Researcher: The target is the molybdopterin synthase catalytic subunit from an unclassified Hydrogenobaculum.

Target sequence: MIPKVSIGVEFIAREEDILRAVPKEVGASLTFLGIARASKEDGDIVELFYEAHEPMALKIFHDIRLKAIKDFSLIDAYIYHKIGSVKVGEVSFFVLVLGSHRDEVYKGSRFIVDEVKKEAPIWKKEVFKDGSSKWVMGA

Starting minibinder: QTLLEKLEGASREVWRMVKEAYQLYKMGKSFEEIEKTAYEKMGDKDDADEAISLFYELVEEAKQ

Computed backbone of the complex, before any changes:
Amino acid sequence: MIPKVSIGVEFIAREEDILRAVPKEVGASLTFLGIARASKEDGDIVELFYEAHEPMALKIFHDIRLKAIKDFSLIDAYIYHKIGSVKVGEVSFFVLVLGSHRDEVYKGSRFIVDEVKKEAPIWKKEVFKDGSSKWVMGA
Amino acid sequence: QTLLEKLEGASREVWRMVKEAYQLYKMGKSFEEIEKTAYEKMGDKDDADEAISLFYELVEEAKQ
């Protein structure tokens, strides 16, 4: 069984593997990818380093997923986040939402992403080209 | 009662303050500054005390 929620150094499953086995009732899917980025203001950032309180993160992912499925009548949802080093341009955060129709899928995806960023105990450190780093606000 | 059980049982408001406290700690804020933030942001002194207590336990857990 593919885990519905996970946090770790690698994503535990790929989107294509999940989509290969979706129920026939699924008529829409939406994937959100959080990508490690640097703006011009952040030009020296080469990677982000994530730490988490993993037991609480998993509980929070689980609770958010179940609430989203209930409140938006989703068929299923998957929530994965990386910990450790994530290079600029690489994916750190993955949400896949499955539903009968597009409206609930859009709403469910937005709810899950917003709630994870608000509630999950995931802390981010910016790592710069010169080897320095700093812990920053926000996941 | 384990730290995980205490964290799971905390209100959403207390939990959010614990996370913010730990964030400030990682950014280098002193315990005094963090406690002041908790009391300023939380209207209920018992909730602030709970958040500060859980924050200290979280810091100690992270050292292990």

Modeller: All structures and binding effects here are computed predictions, not laboratory measurements.

Researcher: The first mutant combines Q23I and E61Y. Binder Q23 touches target W123 and M137 and hydrogen-bonds to the V136 backbone, while binder E61 hydrogen-bonds to target H53. Would the pair be expected to raise or lower binding?

Modeller: Lower it, most likely. I23 lies against target W123, W135, V136 and M137, and Y61 against H53, but both hydrogen bonds disappear. The added nonpolar contact may not repay their loss.

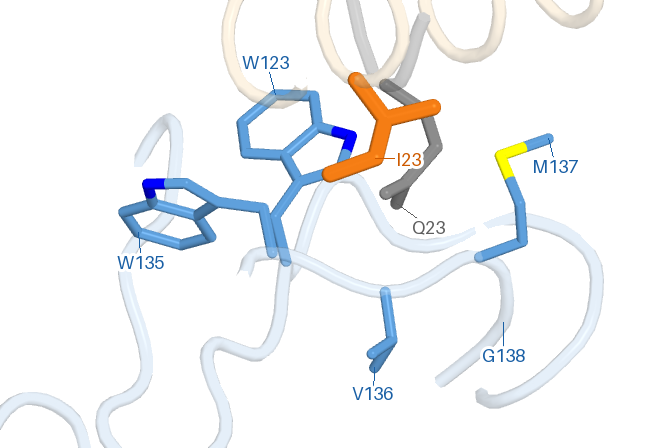
Q23I beside target W123, W135, V136 and M137, with the old side chain gray, the new one orange and target residues blue. Only one of the repeated predictions is pictured each time, with dashes for its possible hydrogen bonds; some don't hold up in repeat predictions, and the text doesn't count them.

Researcher: Binder W15 rests on target M56, I60 and P121 and hydrogen-bonds to the E119 backbone. Binder R16 forms a salt bridge with target E119, close to K118. Does predicted binding get worse or better with W15Q and R16N?

Modeller: Far worse, most likely. Q15 only grazes target M56 and I60, and N16 hardly reaches K118 and E119. These smaller side chains probably leave the hydrophobic patch exposed and E119 short of partners.

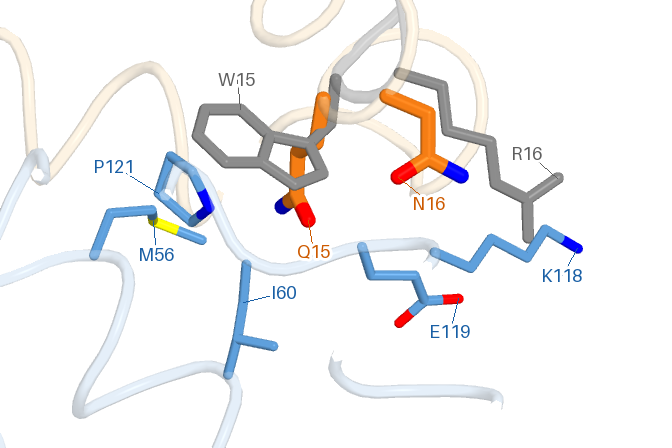
W15Q and R16N with target M56, I60, K118, E119 and P121.

Researcher: Binder L7 sits against target M56. Is L7Q an upgrade?

Modeller: No, a large predicted downgrade. Q7 still touches M56, but binder K19 exchanges its hydrogen bonds to the target's K118 and E119 backbone for one to K117. A polar amide is probably a poor partner for methionine, since burying it costs hydrogen bonds to water.

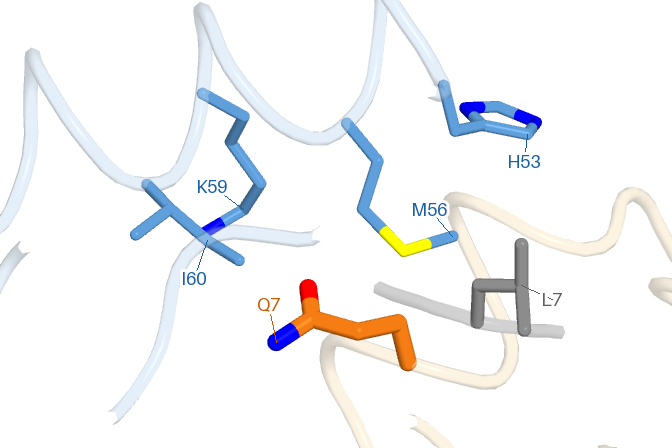
L7Q among target H53, M56, K59 and I60.

Researcher: W15Y alone puts a smaller ring where the binder meets target M56, I60, P121 and the E119 backbone. My claim is that it is predicted to bind better than the baseline. Agree or disagree?

Modeller: Agree, it is predicted to bind better and becomes the baseline. Y15 gives up target P121 but keeps M56, I60 and the backbone hydrogen bond, while binder L58 gains contact with target W123. Tyrosine also combines a ring with a hydrogen-bond donor, and its size may let the binder settle better.

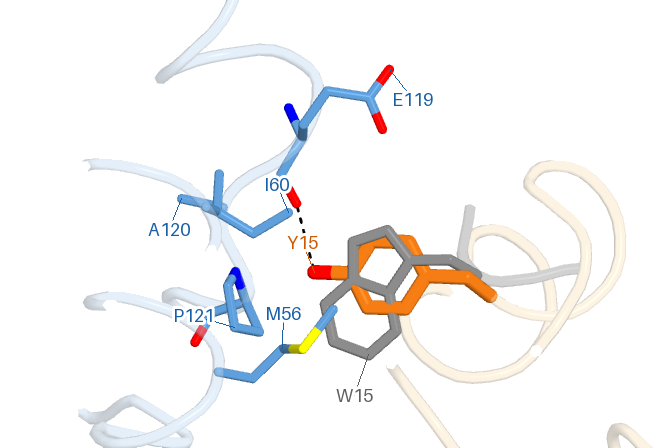
W15Y with target M56, I60, E119, A120 and P121.

Researcher: Binder Q1 has no lasting target contact, whereas Y15 has that packing and hydrogen bond. Is the target expected to be bound less tightly after Q1M and Y15P?

Modeller: Yes, much less tightly in the prediction. M1 makes no stable contact, and P15 retains only target M56. Proline removes the hydrogen bond and tends to disrupt helices, making it the likelier cause, though the mutations are not separated.

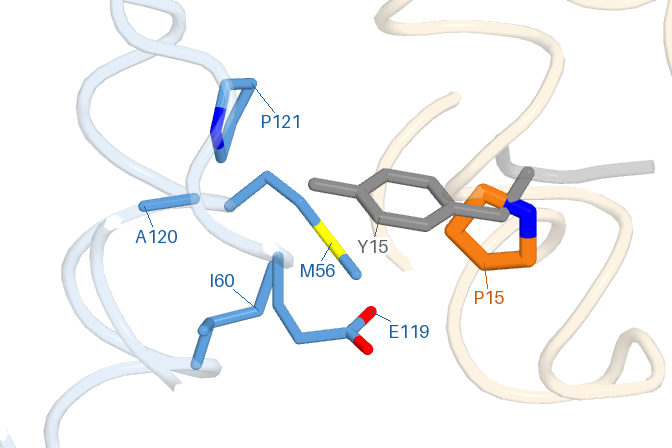
Y15P with target M56, I60, E119, A120 and P121.

Researcher: Binder E8 touches target K59, and binder R16 pairs with target E119 beside the positive K118. Do E8I and R16H reduce predicted affinity?

Modeller: No, they are predicted to raise it, and both join the baseline. I8 covers target M56 as well as K59. H16 touches target K118 and hydrogen-bonds to E119, while binder Y15 loses target I60. Extra hydrophobic contact and less charge repulsion could each contribute.

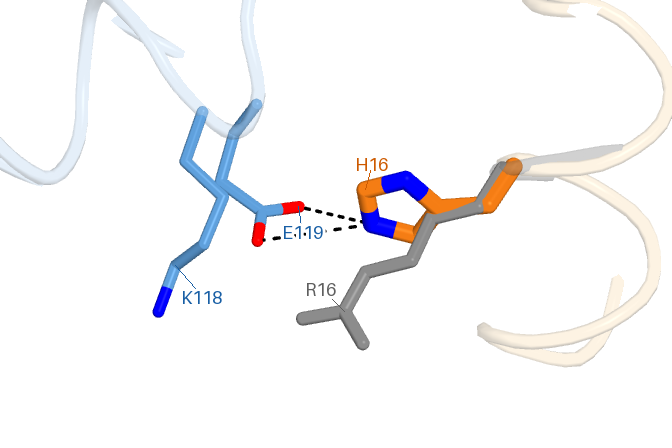
R16H beside target K118 and E119.

Researcher: Binder E40, on the third helix, has no regular partner on the target. Would E40K be expected to raise or lower binding?

Modeller: Neither; predicted binding is about unchanged, so the baseline stays. K40 also finds no partner, which probably explains why reversing the charge matters little.

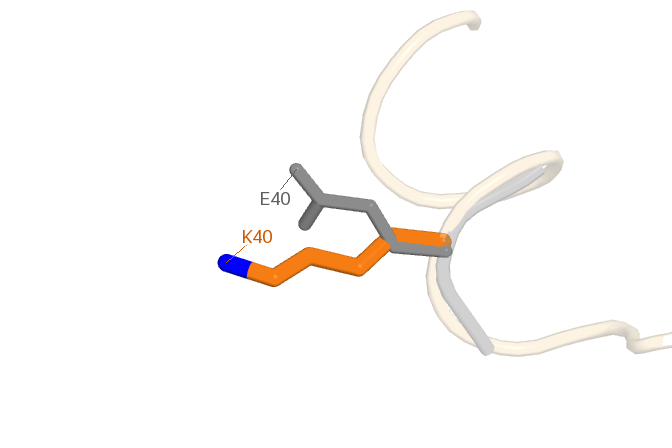
E40K, with no target residue near enough to draw.

Researcher: Binder I8 contacts target M56 and K59, and binder R12 forms a salt bridge with target E119. Is modelled binding worse or better with I8F and R12M?

Modeller: Much worse, most likely. F8 keeps target K59 but loses M56, and the uncharged M12 only brushes E119. Either the lost packing or the lost salt bridge could be responsible.

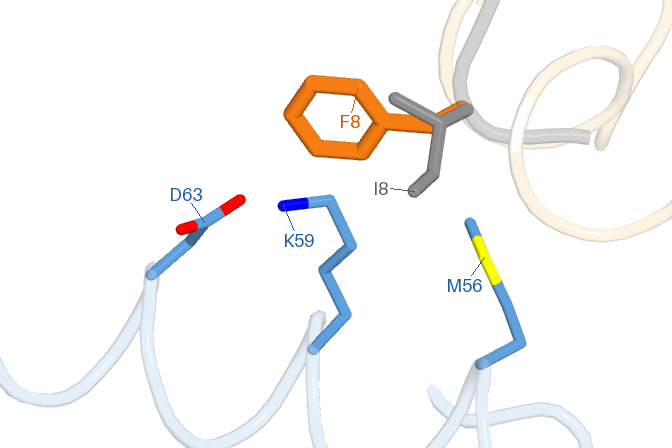
I8F near target M56, K59 and D63.

Researcher: Binder L3 grazes target H53, while binder Y22 lies against target W123 and hydrogen-bonds to E51. Is L3T with Y22E an upgrade?

Modeller: No, a severe predicted downgrade. No reliable bound arrangement emerges, so the new contacts are unknown. Replacing an aromatic ring with a negative charge beside target E51 is plausibly unfavorable, though L3T may contribute.

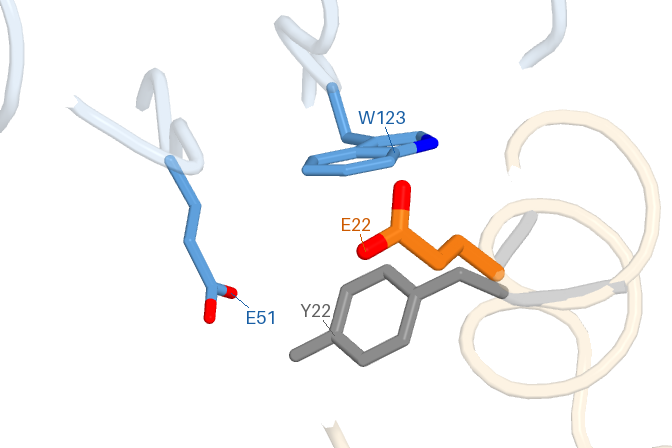
Y22E overlaid on the earlier design's pose, with target E51 and W123.

Researcher: Beside the lightly engaged L3, binder L4 rests on target P55 and M56. Suppose I claim that L3N with L4T improves predicted binding. Agree or disagree?

Modeller: Disagree; it is predicted to bind far worse. N3 has no stable contact, T4 keeps only target P55, and binder L58 loses target H53 and W123. Threonine may be too short and polar to cover M56, with effects spreading across the interface.

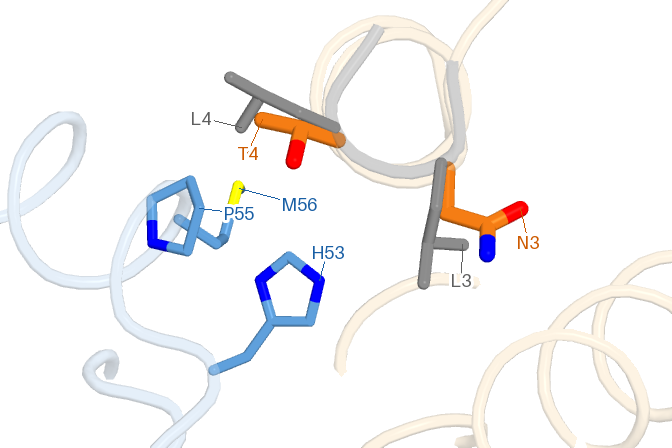
L4T and L3N near target H53, P55 and M56.

Researcher: Binder R12 pairs with target E119 but also sits near the like-charged K118. Should we expect looser binding after R12K?

Modeller: No, about equally tight binding is predicted, and the baseline keeps R12. K12 preserves the salt bridge without the close approach to K118. This suggests that positive charge matters more here than arginine's shape.

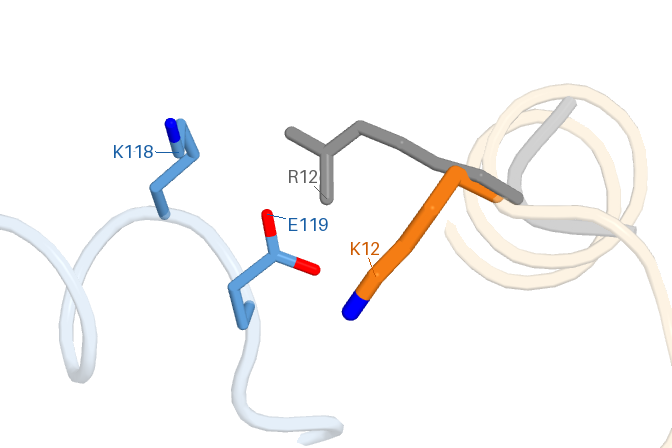
R12K beside target K118 and E119.

Researcher: Binder Y15 touches target M56 and bonds to the E119 backbone, while binder E50 has no persistent contact. Do Y15Q and E50Y reduce computed affinity?

Modeller: Yes, computed affinity drops sharply. Y50 stays unengaged. Q15 still touches target M56 but lacks the hydrogen bond, and binder K19 also loses target E119. As with the earlier glutamine here, the side chain may be too short to bridge both sites.

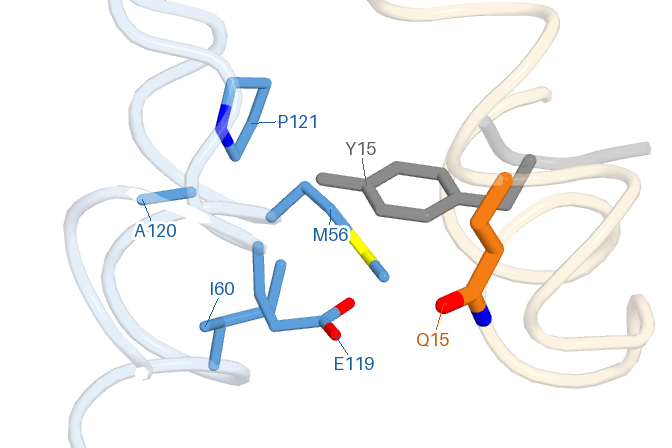
Y15Q with target M56, I60, E119, A120 and P121.

Researcher: R12N changes the binder's salt-bridge partner for target E119, and Y15W restores tryptophan between target M56 and the E119 backbone. Would they be expected to raise or lower binding?

Modeller: Lower it, most likely. N12 has no lasting contact. W15 keeps the hydrogen bond and regains target I60 and P121, but binder L58 loses target W123. The result fits both the missing salt bridge and the earlier preference for tyrosine.

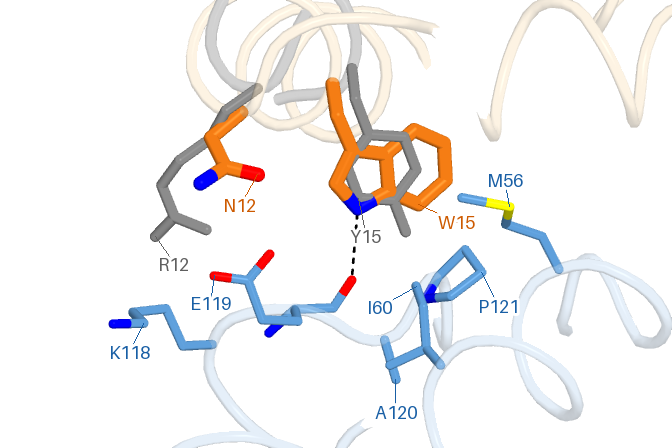
Y15W and R12N with target M56, I60, K118, E119 and P121.

Researcher: With binder L3 skimming target H53 and binder R12 paired to target E119, does predicted binding get worse or better with L3K and R12L?

Modeller: Far worse, most likely, and the binder cannot be placed with confidence. Leucine cannot form the salt bridge, which is a plausible cause, but an effect of the new lysine cannot be excluded.

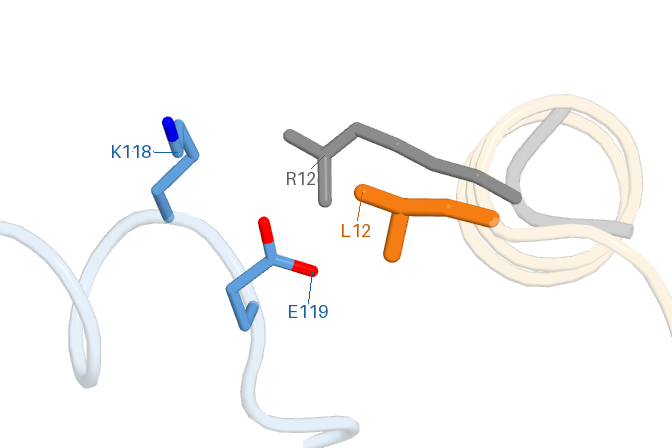
R12L with target K118 and E119.

Researcher: Binder K26 forms a salt bridge with target E51 and leans on W135. Binder M27 contacts target W135 and M137. Is K26Y with M27Y an upgrade?

Modeller: No, a major downgrade in the prediction, with no dependable pose to inspect. The charge that pairs with E51 is gone, and two bulky rings may fit around W135 less easily than flexible chains do.

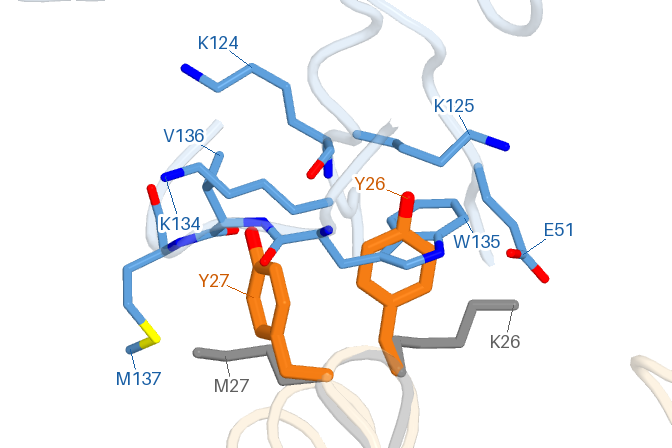
K26Y and M27Y overlaid on the earlier design's pose, near target E51, W135 and M137.

Researcher: Binder L4 covers target P55 and M56, and binder E61 hydrogen-bonds to target H53. I claim that L4I with E61F is a better predicted binder. Agree or disagree?

Modeller: Disagree; modelled binding is far worse. I4 keeps the same partners, while F61 touches target H53 and P55 without the hydrogen bond. That loss echoes E61Y, although isoleucine's branching near the backbone could also suit the helix less well.

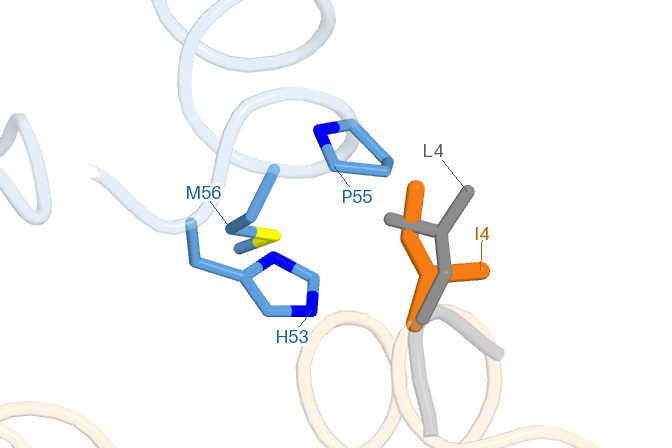
L4I beside target H53, P55 and M56.

Researcher: Binder L58 sits against target H53 and W123, and binder R12 supplies the salt bridge to target E119. Is the target expected to be held less tightly after R12G and L58G?

Modeller: Yes, far less tightly by prediction, and no trustworthy pose remains. Glycine removes both side chains and may also destabilize their helices.

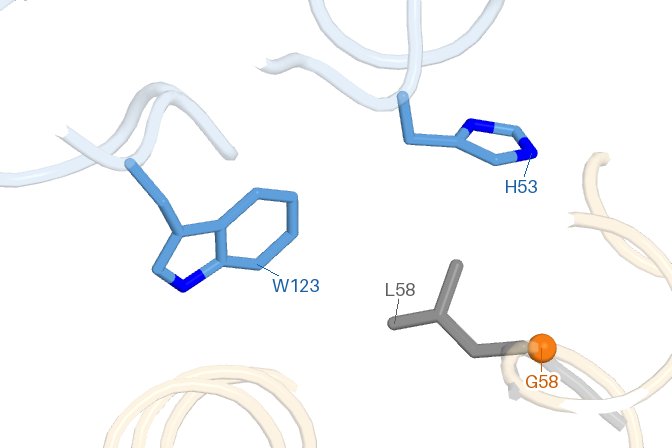
L58G overlaid on the earlier design's pose, with target H53 and W123.

Researcher: Binder Q23 touches target W123 and M137 and bonds to the V136 backbone, while binder A62 scarcely reaches target E51. Do Q23G and A62M reduce predicted affinity?

Modeller: No, predicted affinity rises, and both enter the baseline. G23 loses the hydrogen bond and most of its contact, but M62 lies across target E51, A52 and H53. Binder E20 and E61 gain packing against target M137 and H53, respectively. Methionine's reach may outweigh the loss, or glycine may allow a closer approach; neither mutation appears alone.

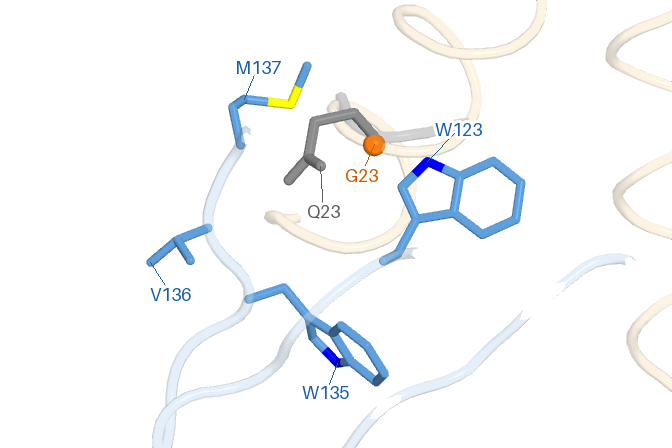
Q23G near target W123, W135, V136 and M137.

Researcher: Binder K19 hydrogen-bonds to the target backbone at K118 and E119 and lies along P121 and W123. Binder K26 engages target E51 and W135. Would K19R and K26R be expected to raise or lower binding?

Modeller: Neither; predicted binding stays about level, and the baseline keeps both lysines. The arginines reproduce the same contacts, suggesting that either long, positive side chain serves.

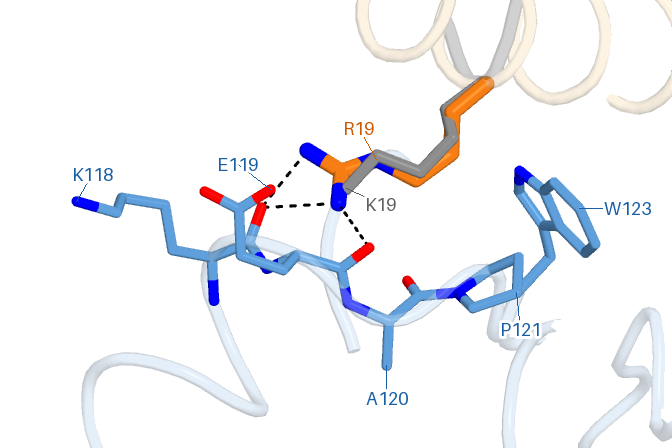
K19R with target K118, E119, A120, P121 and W123.

Researcher: Which design is best overall?

Modeller: The one carrying E8I, W15Y, R16H, Q23G and A62M. It is predicted to bind far better than the start, with a confidently modelled interface.

Final sequence: QTLLEKLIGASREVYHMVKEAYGLYKMGKSFEEIEKTAYEKMGDKDDADEAISLFYELVEEMKQ

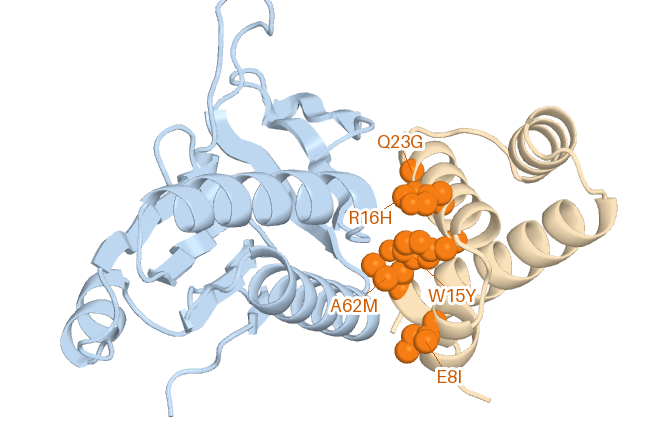
The final complex, with the target pale blue, the binder pale orange and side chains that differ from the start as orange spheres.

Researcher: What does this target want from a binder?

Modeller: The predictions favor aliphatic side chains around target M56, supplied by binder L4, L7 and I8. Binder position 15 does best with an aromatic hydrogen-bond donor that reaches the target's E119 backbone, with tyrosine ahead of tryptophan. Around target K118 and E119, they favor lysine or arginine at binder positions 12 and 19, and histidine at 16 in combination with I8.

Along target E51, H53, W123 and W135, the favored binder has a positive residue at 26, packing from Y22, M27 and L58, a hydrogen bond from E61, and M62 paired with G23.

The predictions argue against small polar side chains facing target M56, and against proline at binder position 15, neutral residues at 12, an acid at 22, glycine at 58, and aromatic rings at 8, 26, 27 or 61. Most of those warnings come from paired mutations, so the clearest single-position preferences are leucine over glutamine at 7 and tyrosine over tryptophan at 15.